Student: The target is a K Homology domain-containing protein from stony corals (Scleractinia), possibly just one domain of it, and the binder is a nanobody.

Target sequence: MEKGSDNGKKSKNGGKTRNTNDDLRRSTQEEACEFLPVAENHIGFIIGKKGSTVKQIQETSGAKISTQSEKGRIGFAIRGNERQRARAKELIHKKLVGSY

Starting nanobody, numbered sequentially along the chain: QVQLVESGGGLVQPGGSLRLSCAASGFNARFHPMSWVRQAPGEGFEWVSSIWHDGDTEDGDSAKGRFTTSRDDAKNTLYLQMSNLQPEDTGVYYCATQLFSNGRLVPDSWGQGTQVTVSS

Here is the predicted structure of the unmutated complex.
Amino acid sequence: MEKGSDNGKKSKNGGKTRNTNDDLRRSTQEEACEFLPVAENHIGFIIGKKGSTVKQIQETSGAKISTQSEKGRIGFAIRGNERQRARAKELIHKKLVGSY
Amino acid sequence: QVQLVESGGGLVQPGGSLRLSCAASGFNARFHPMSWVRQAPGEGFEWVSSIWHDGDTEDGDSAKGRFTTSRDDAKNTLYLQMSNLQPEDTGVYYCATQLFSNGRLVPDSWGQGTQVTVSS
């Protein structure tokens, strides 16, 4: 992973301002990377055979997902705008708990 | 910090064997899909093989039948056992962590590489 978008010439997340409360566009404005810790024994279930499950989650959410260890925890790095990341987390959660 | 250090390269005769190692630190390699990639002189990178979290492997065309990828979780080390090496296998071999992107693996972090030279 490159060092936090460190080609950054300058404001890598310049301040987008809000316009209205009805404007859903602001919920999808900026790409960010988020770490979602997941229990070790669940990692394989989310990845699936040859990556098939995580690939489907990426396609459905639009987020980019990779495995990552961070601070002694294992989980997923989820990259995308806020909506994409939220959808990806929802799909991972549903897979883990069978949310029916 | 993620670090990957390859070793085990060297000069070998055609038909010979080598075992490459990739020592990983800063993360648990068993939880990341990982790959061996090589670069021959004057060429781009070529995927050699991958190993998934469950130990399942996939081989590129150049590796099929000759190379075996494995992982020692206790040592946090990835191996590439190469046999029946030919001059076309000459190049720098890298191990890399992988990012899933649009249905394919893309290298994310990788090491400095180890030179393999096959010549008579």

Where is the site?

Tutor: It spans two helices of the target, the lysine-bearing loop between them and neighboring strands. Nothing here comes from an assay: every structure and every effect on binding is a model's prediction.

Student: Taking the starting design as the reference, can the CDR3 mutant F100→I out-bind it?

Tutor: No, it is predicted to tie. Neither design settles into a reliable pose, so there are no contacts to compare. The reference keeps F100.

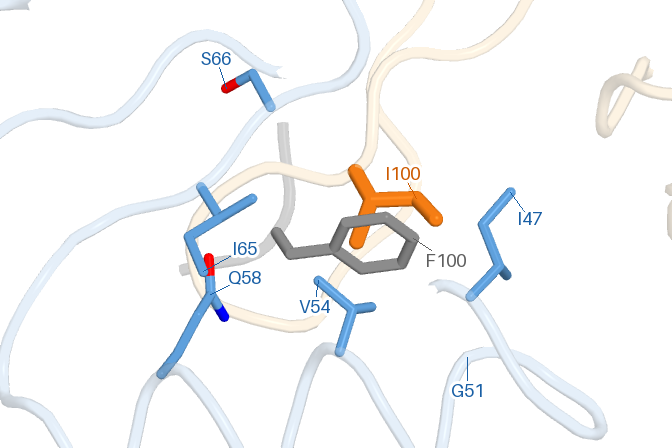
F100→I near target I47, V54, Q58 and I65, with the old side chain gray, the new one orange and target residues blue. Dashes in these pictures mark polar contacts in a single prediction; the text counts only contacts that most of the models share.

Student: Does F31→Y/H32→Y, in CDR1, leave the affinity intact?

Tutor: No, predicted affinity actually rises sharply, and this mutant becomes the reference. A well-defined pose appears. The binder's Y31 lies against target E40 and N41, and its backbone hydrogen-bonds to that of G44. Y32 hydrogen-bonds to E40 and rests against E40 and I43. Rings with polar tips plausibly suit this partly polar helix, though this pair alone cannot show which mutation matters.

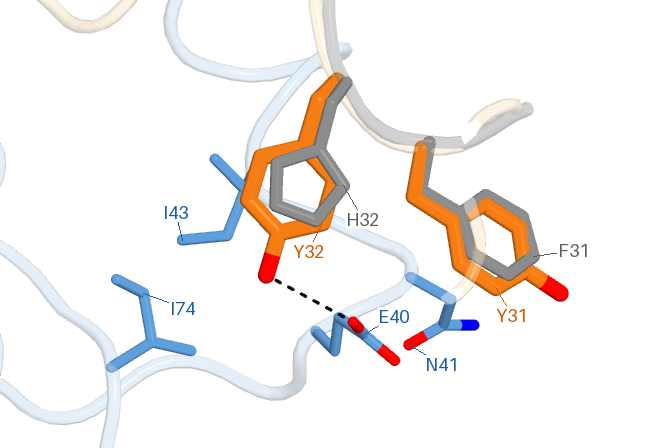
F31→Y/H32→Y beside target E40, N41 and I43, with the old binder superposed on the new pose.

Student: Does N28→E/Y31→T strengthen or weaken the complex?

Tutor: It weakens it in the model. The binder's N28 makes a backbone hydrogen bond to target E40, whereas E28 finds no lasting partner. T31 keeps its contacts with N41 and G44 but loses E40. Elsewhere, the binder's H53 loses its hydrogen bond to the G44 backbone, while F100 gains contact with I47. Charge repulsion from E40 and the missing ring could each contribute.

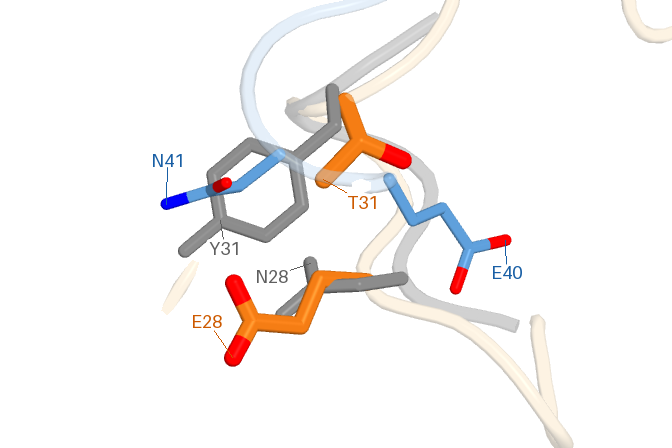
N28→E/Y31→T beside target E40 and N41.

Student: Can E58→W/F100→P out-bind the reference?

Tutor: No, it is predicted to fall far short, with no dependable pose. In the reference, E58 in CDR2 forms a salt bridge with target K50. F100 sits against target V54, K55, Q58 and I65, and its backbone hydrogen-bonds to T67. Tryptophan cannot make that salt bridge, and proline lacks both an aromatic ring and a backbone NH, so either mutation could be responsible.

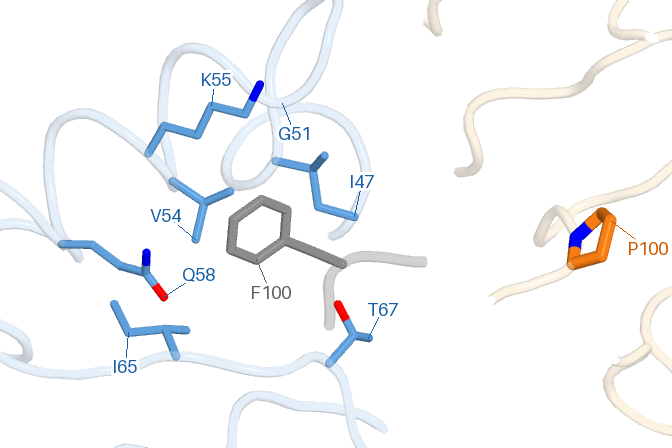
F100→P near target V54, K55, Q58, I65 and T67, with the mutant superposed on the earlier pose.

Student: Does D56→S/N102→D leave the affinity intact?

Tutor: No, computed affinity actually increases, and both mutations enter the reference. In CDR2, D56 has a salt bridge with target K49, which S56 only grazes. In CDR3, position 102 just brushes target S66 before and after. These contacts don't explain the gain, but the salt bridge appears dispensable.

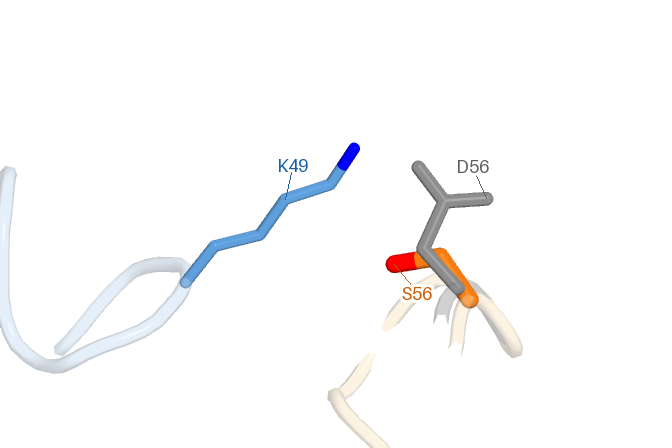
D56→S beside target K49.

Student: Does Y32→R strengthen or weaken the complex?

Tutor: The prediction is that it weakens it. Y32's hydrogen bond to target E40 and its packing against E40 and I43 disappear, leaving R32 in faint contact with I74. Arginine might seem a natural partner for glutamate, but no salt bridge forms. A ring probably fits this spot better than a long, flexible chain.

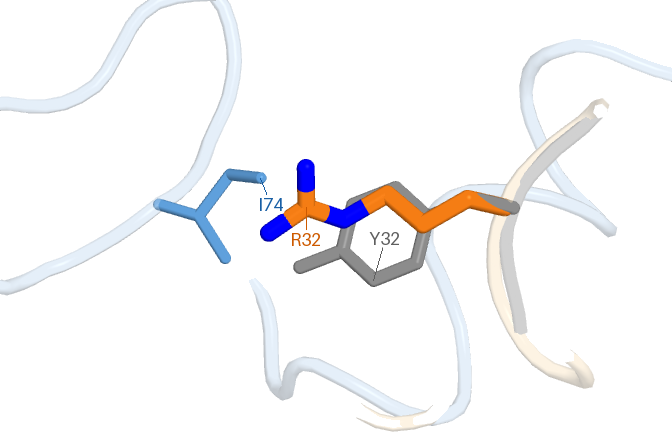
Y32→R near target I74, with the old binder superposed on the new pose.

Student: Can Y31→H/L105→V out-bind the reference?

Tutor: No, it falls far short in the prediction. H31 keeps tyrosine's contacts with target E40, N41 and G44. In CDR3, L105 lies against K50 and G51 of the target loop, which the shorter valine scarcely reaches. That makes lost reach a reasonable suspect, although the smaller ring at 31 may also cost something.

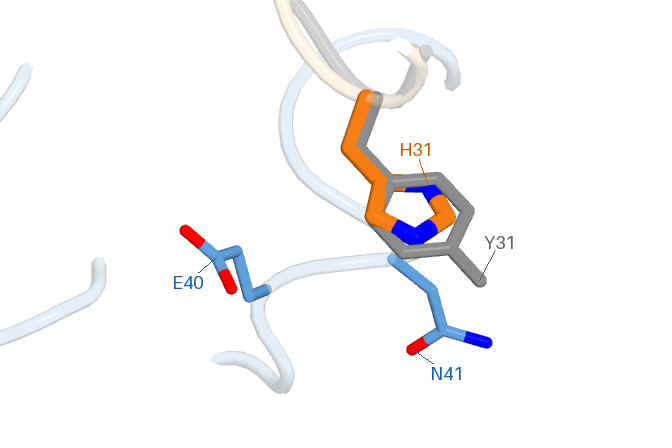
Y31→H beside target E40 and N41.

Student: Does G103→A, in CDR3, leave the affinity intact?

Tutor: No, predicted affinity drops steeply, and the pose becomes uncertain. G103 has only glancing contact with target K55 and Q58, so lost contacts explain little. Perhaps there is no room for a methyl group, or the loop needs a backbone conformation that only glycine adopts easily.

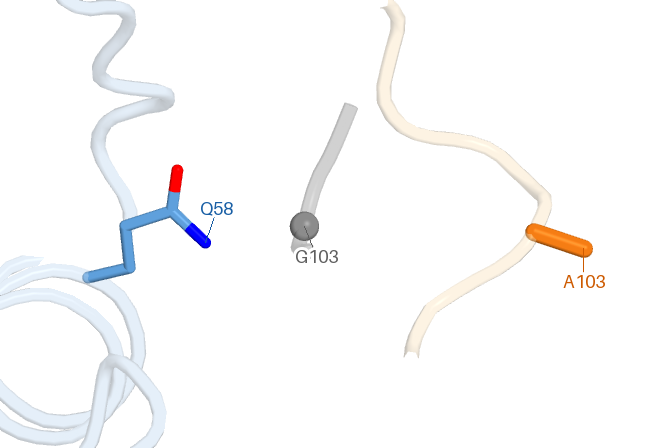
G103→A near target Q58, with the mutant superposed on the earlier pose.

Student: Does W52→Y, in CDR2, strengthen or weaken the complex?

Tutor: It strengthens the modelled complex, and Y52 joins the reference. Both rings lie against target K49 and K50, whose long side chains suit an aromatic face. The binder's S56 now also packs against K49, so the smaller ring may let CDR2 settle closer.

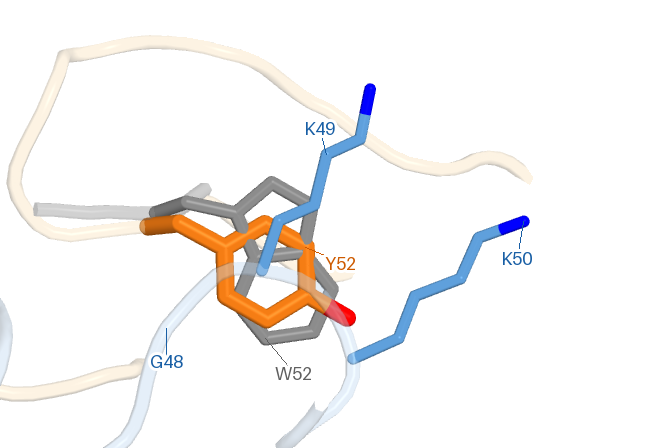
W52→Y beside target G48, K49 and K50.

Student: Can Y32→I/F100→T out-bind the reference?

Tutor: No, it is expected to bind far more weakly, and no convincing pose remains. The binder gives up the ring against target E40 and I43, with its hydrogen bond, and the ring against V54, K55, Q58 and I65. Smaller, branched side chains probably cover these surfaces poorly, but the two losses cannot be separated.

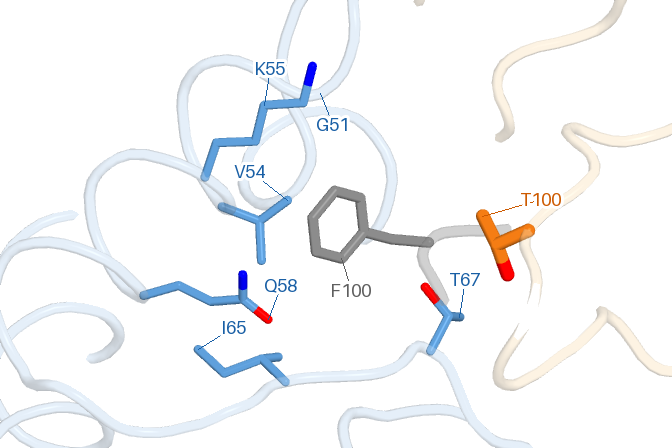
F100→T near target V54, K55, Q58, I65 and T67, with the mutant superposed on the earlier pose.

Student: Does L99→K, in CDR3, leave the affinity intact?

Tutor: No, predicted affinity actually goes up, and K99 is carried into the reference. Leucine and lysine both rest on target T67, so the contacts give no clear reason. Lysine may preserve the packing with its hydrocarbon stem while its charged end is more comfortable in water.

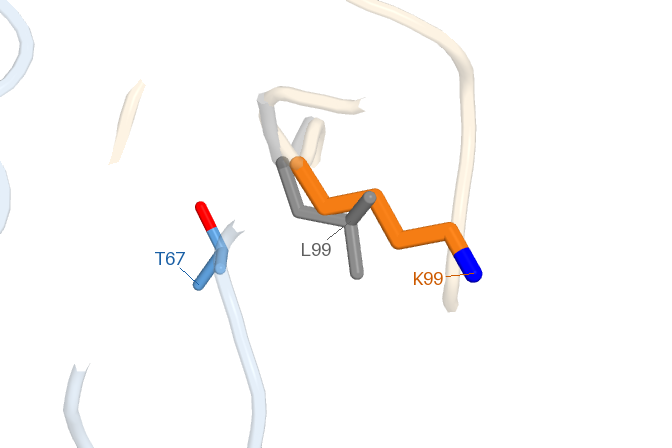
L99→K beside target T67.

Student: Does Y52→Q/K99→Q strengthen or weaken the complex?

Tutor: It weakens it greatly, according to the model. Q52 still lies against target K49, but trades packing on K50 for a hydrogen bond to its backbone. Q99 hardly reaches T67, and the binder's S56 loses its packing on K49. The binder's D54 gains a salt bridge with K49 and F100 gains contact with G51, yet these apparently cannot offset the packing lost at the mutated positions.

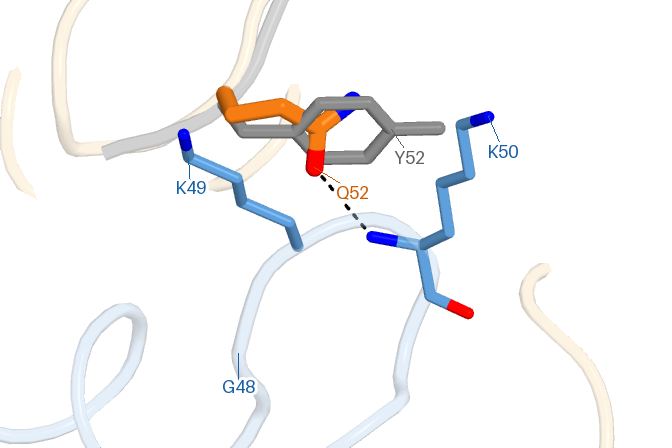
Y52→Q beside target G48, K49 and K50.

Student: Can Y32→H out-bind the reference?

Tutor: No, the prediction is a tie, so Y32 stays. Histidine makes the same hydrogen bond to target E40 and the same contacts with E40 and I43, supporting the idea that a polar ring fits here. Since histidine is the starting residue, this also hints that F31→Y drove the early gain, although the rest of the binder has changed since.

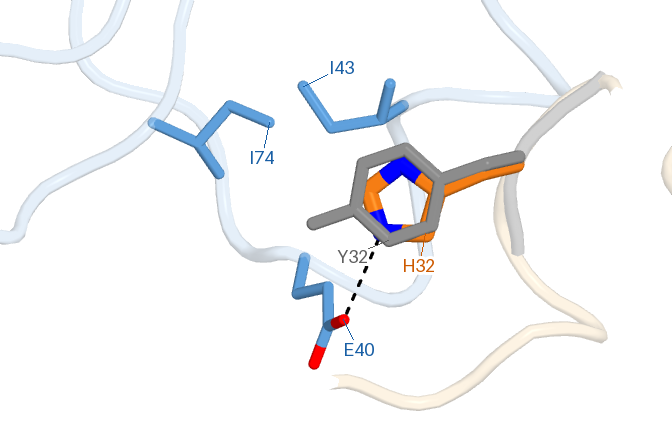
Y32→H beside target E40, I43 and I74.

Student: Does Y31→W leave the affinity intact?

Tutor: Yes, computed affinity is intact, and the reference keeps Y31. Tryptophan also covers target E40 and N41 and retains the backbone hydrogen bond with G44. The position seems to accept a larger ring without needing tyrosine's hydroxyl specifically.

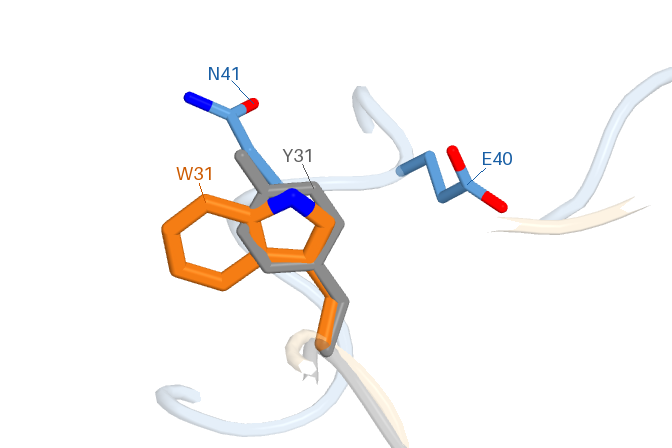
Y31→W beside target E40 and N41.

Student: Does F100→W strengthen or weaken the complex?

Tutor: It does neither in the model, so F100 stays. W100 keeps the contacts with target V54, K55 and Q58 and the hydrogen bonds to T67. It adds contact with G51 and hydrogen bonds to Q58 and the I65 backbone. However, it no longer packs against I65, and the binder's L105 loses G51, so gains and losses may cancel.

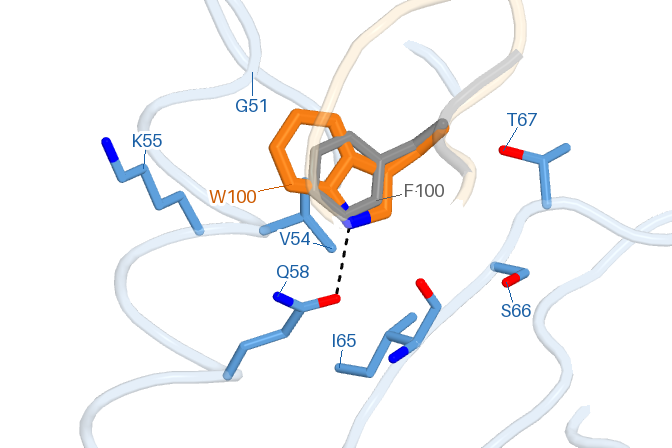
F100→W among target G51, V54, K55, Q58, I65 and T67.

Student: Can Y52→W/E58→D out-bind the reference?

Tutor: No, it is predicted to tie, and the reference is unchanged. W52 still lies against target K49 and K50, but the binder's S56 loses its packing on K49. D58 forms a salt bridge with K50, which E58 by now only packs against. That bridge might compensate for returning to tryptophan, though D58 is never examined alone.

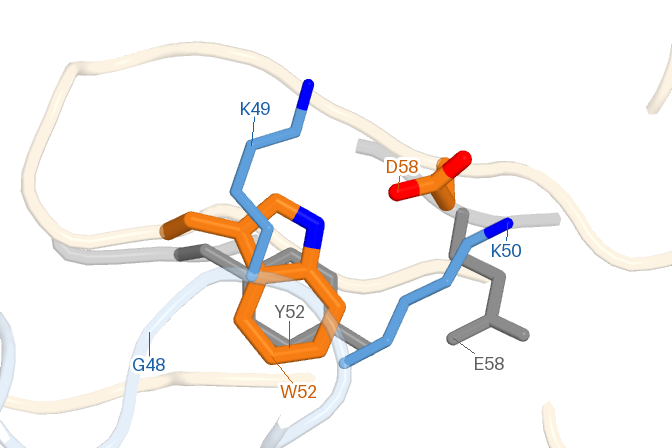
Y52→W/E58→D beside target G48, K49 and K50.

Student: Which design is best overall?

Tutor: The one carrying F31→Y/H32→Y/W52→Y/D56→S/L99→K/N102→D. It is predicted to bind far better than the starting design, with a confidently modelled interface.

Its sequence is: QVQLVESGGGLVQPGGSLRLSCAASGFNARYYPMSWVRQAPGEGFEWVSSIYHDGSTEDGDSAKGRFTTSRDDAKNTLYLQMSNLQPEDTGVYYCATQKFSDGRLVPDSWGQGTQVTVSS

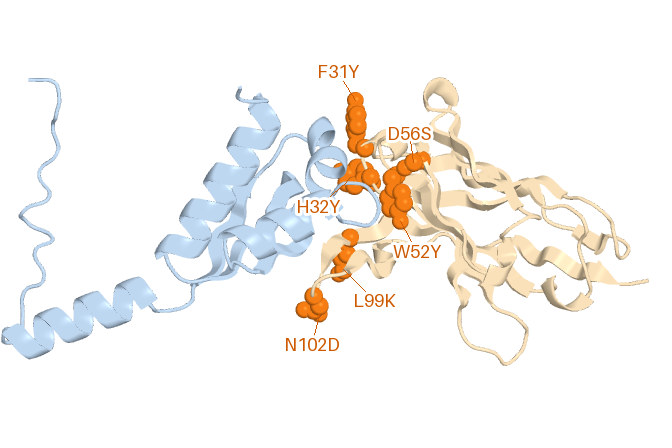
The whole final complex, with the target pale blue, the binder pale orange and side chains that differ from the start as orange spheres.

Student: So what does this target want from a binder?

Tutor: The predictions favor aromatic rings on three patches. At the target helix bearing E40, N41, I43 and G44, they favor tyrosine or tryptophan at binder position 31 and tyrosine or histidine at 32. The binder's N28 and H53 add hydrogen bonds there, and P33 rests on target I47.

At the target's K49–G51 loop, they favor tyrosine at binder position 52, supported by S56, an acidic residue at 58 and the reach of L105. Against target V54, K55, Q58 and I65, they favor phenylalanine or tryptophan at 100, with its backbone hydrogen-bonded to T67. Nearby in the binder, lysine does better than leucine at 99, and glycine is worth keeping at 103.

They argue against arginine at 32 and alanine at 103. Replacing the interface rings with non-aromatic residues or shortening L105 also looks risky, though that evidence comes mostly from paired mutations. Extra hydrogen bonds or salt bridges do not reliably improve predicted binding when packing is lost in exchange.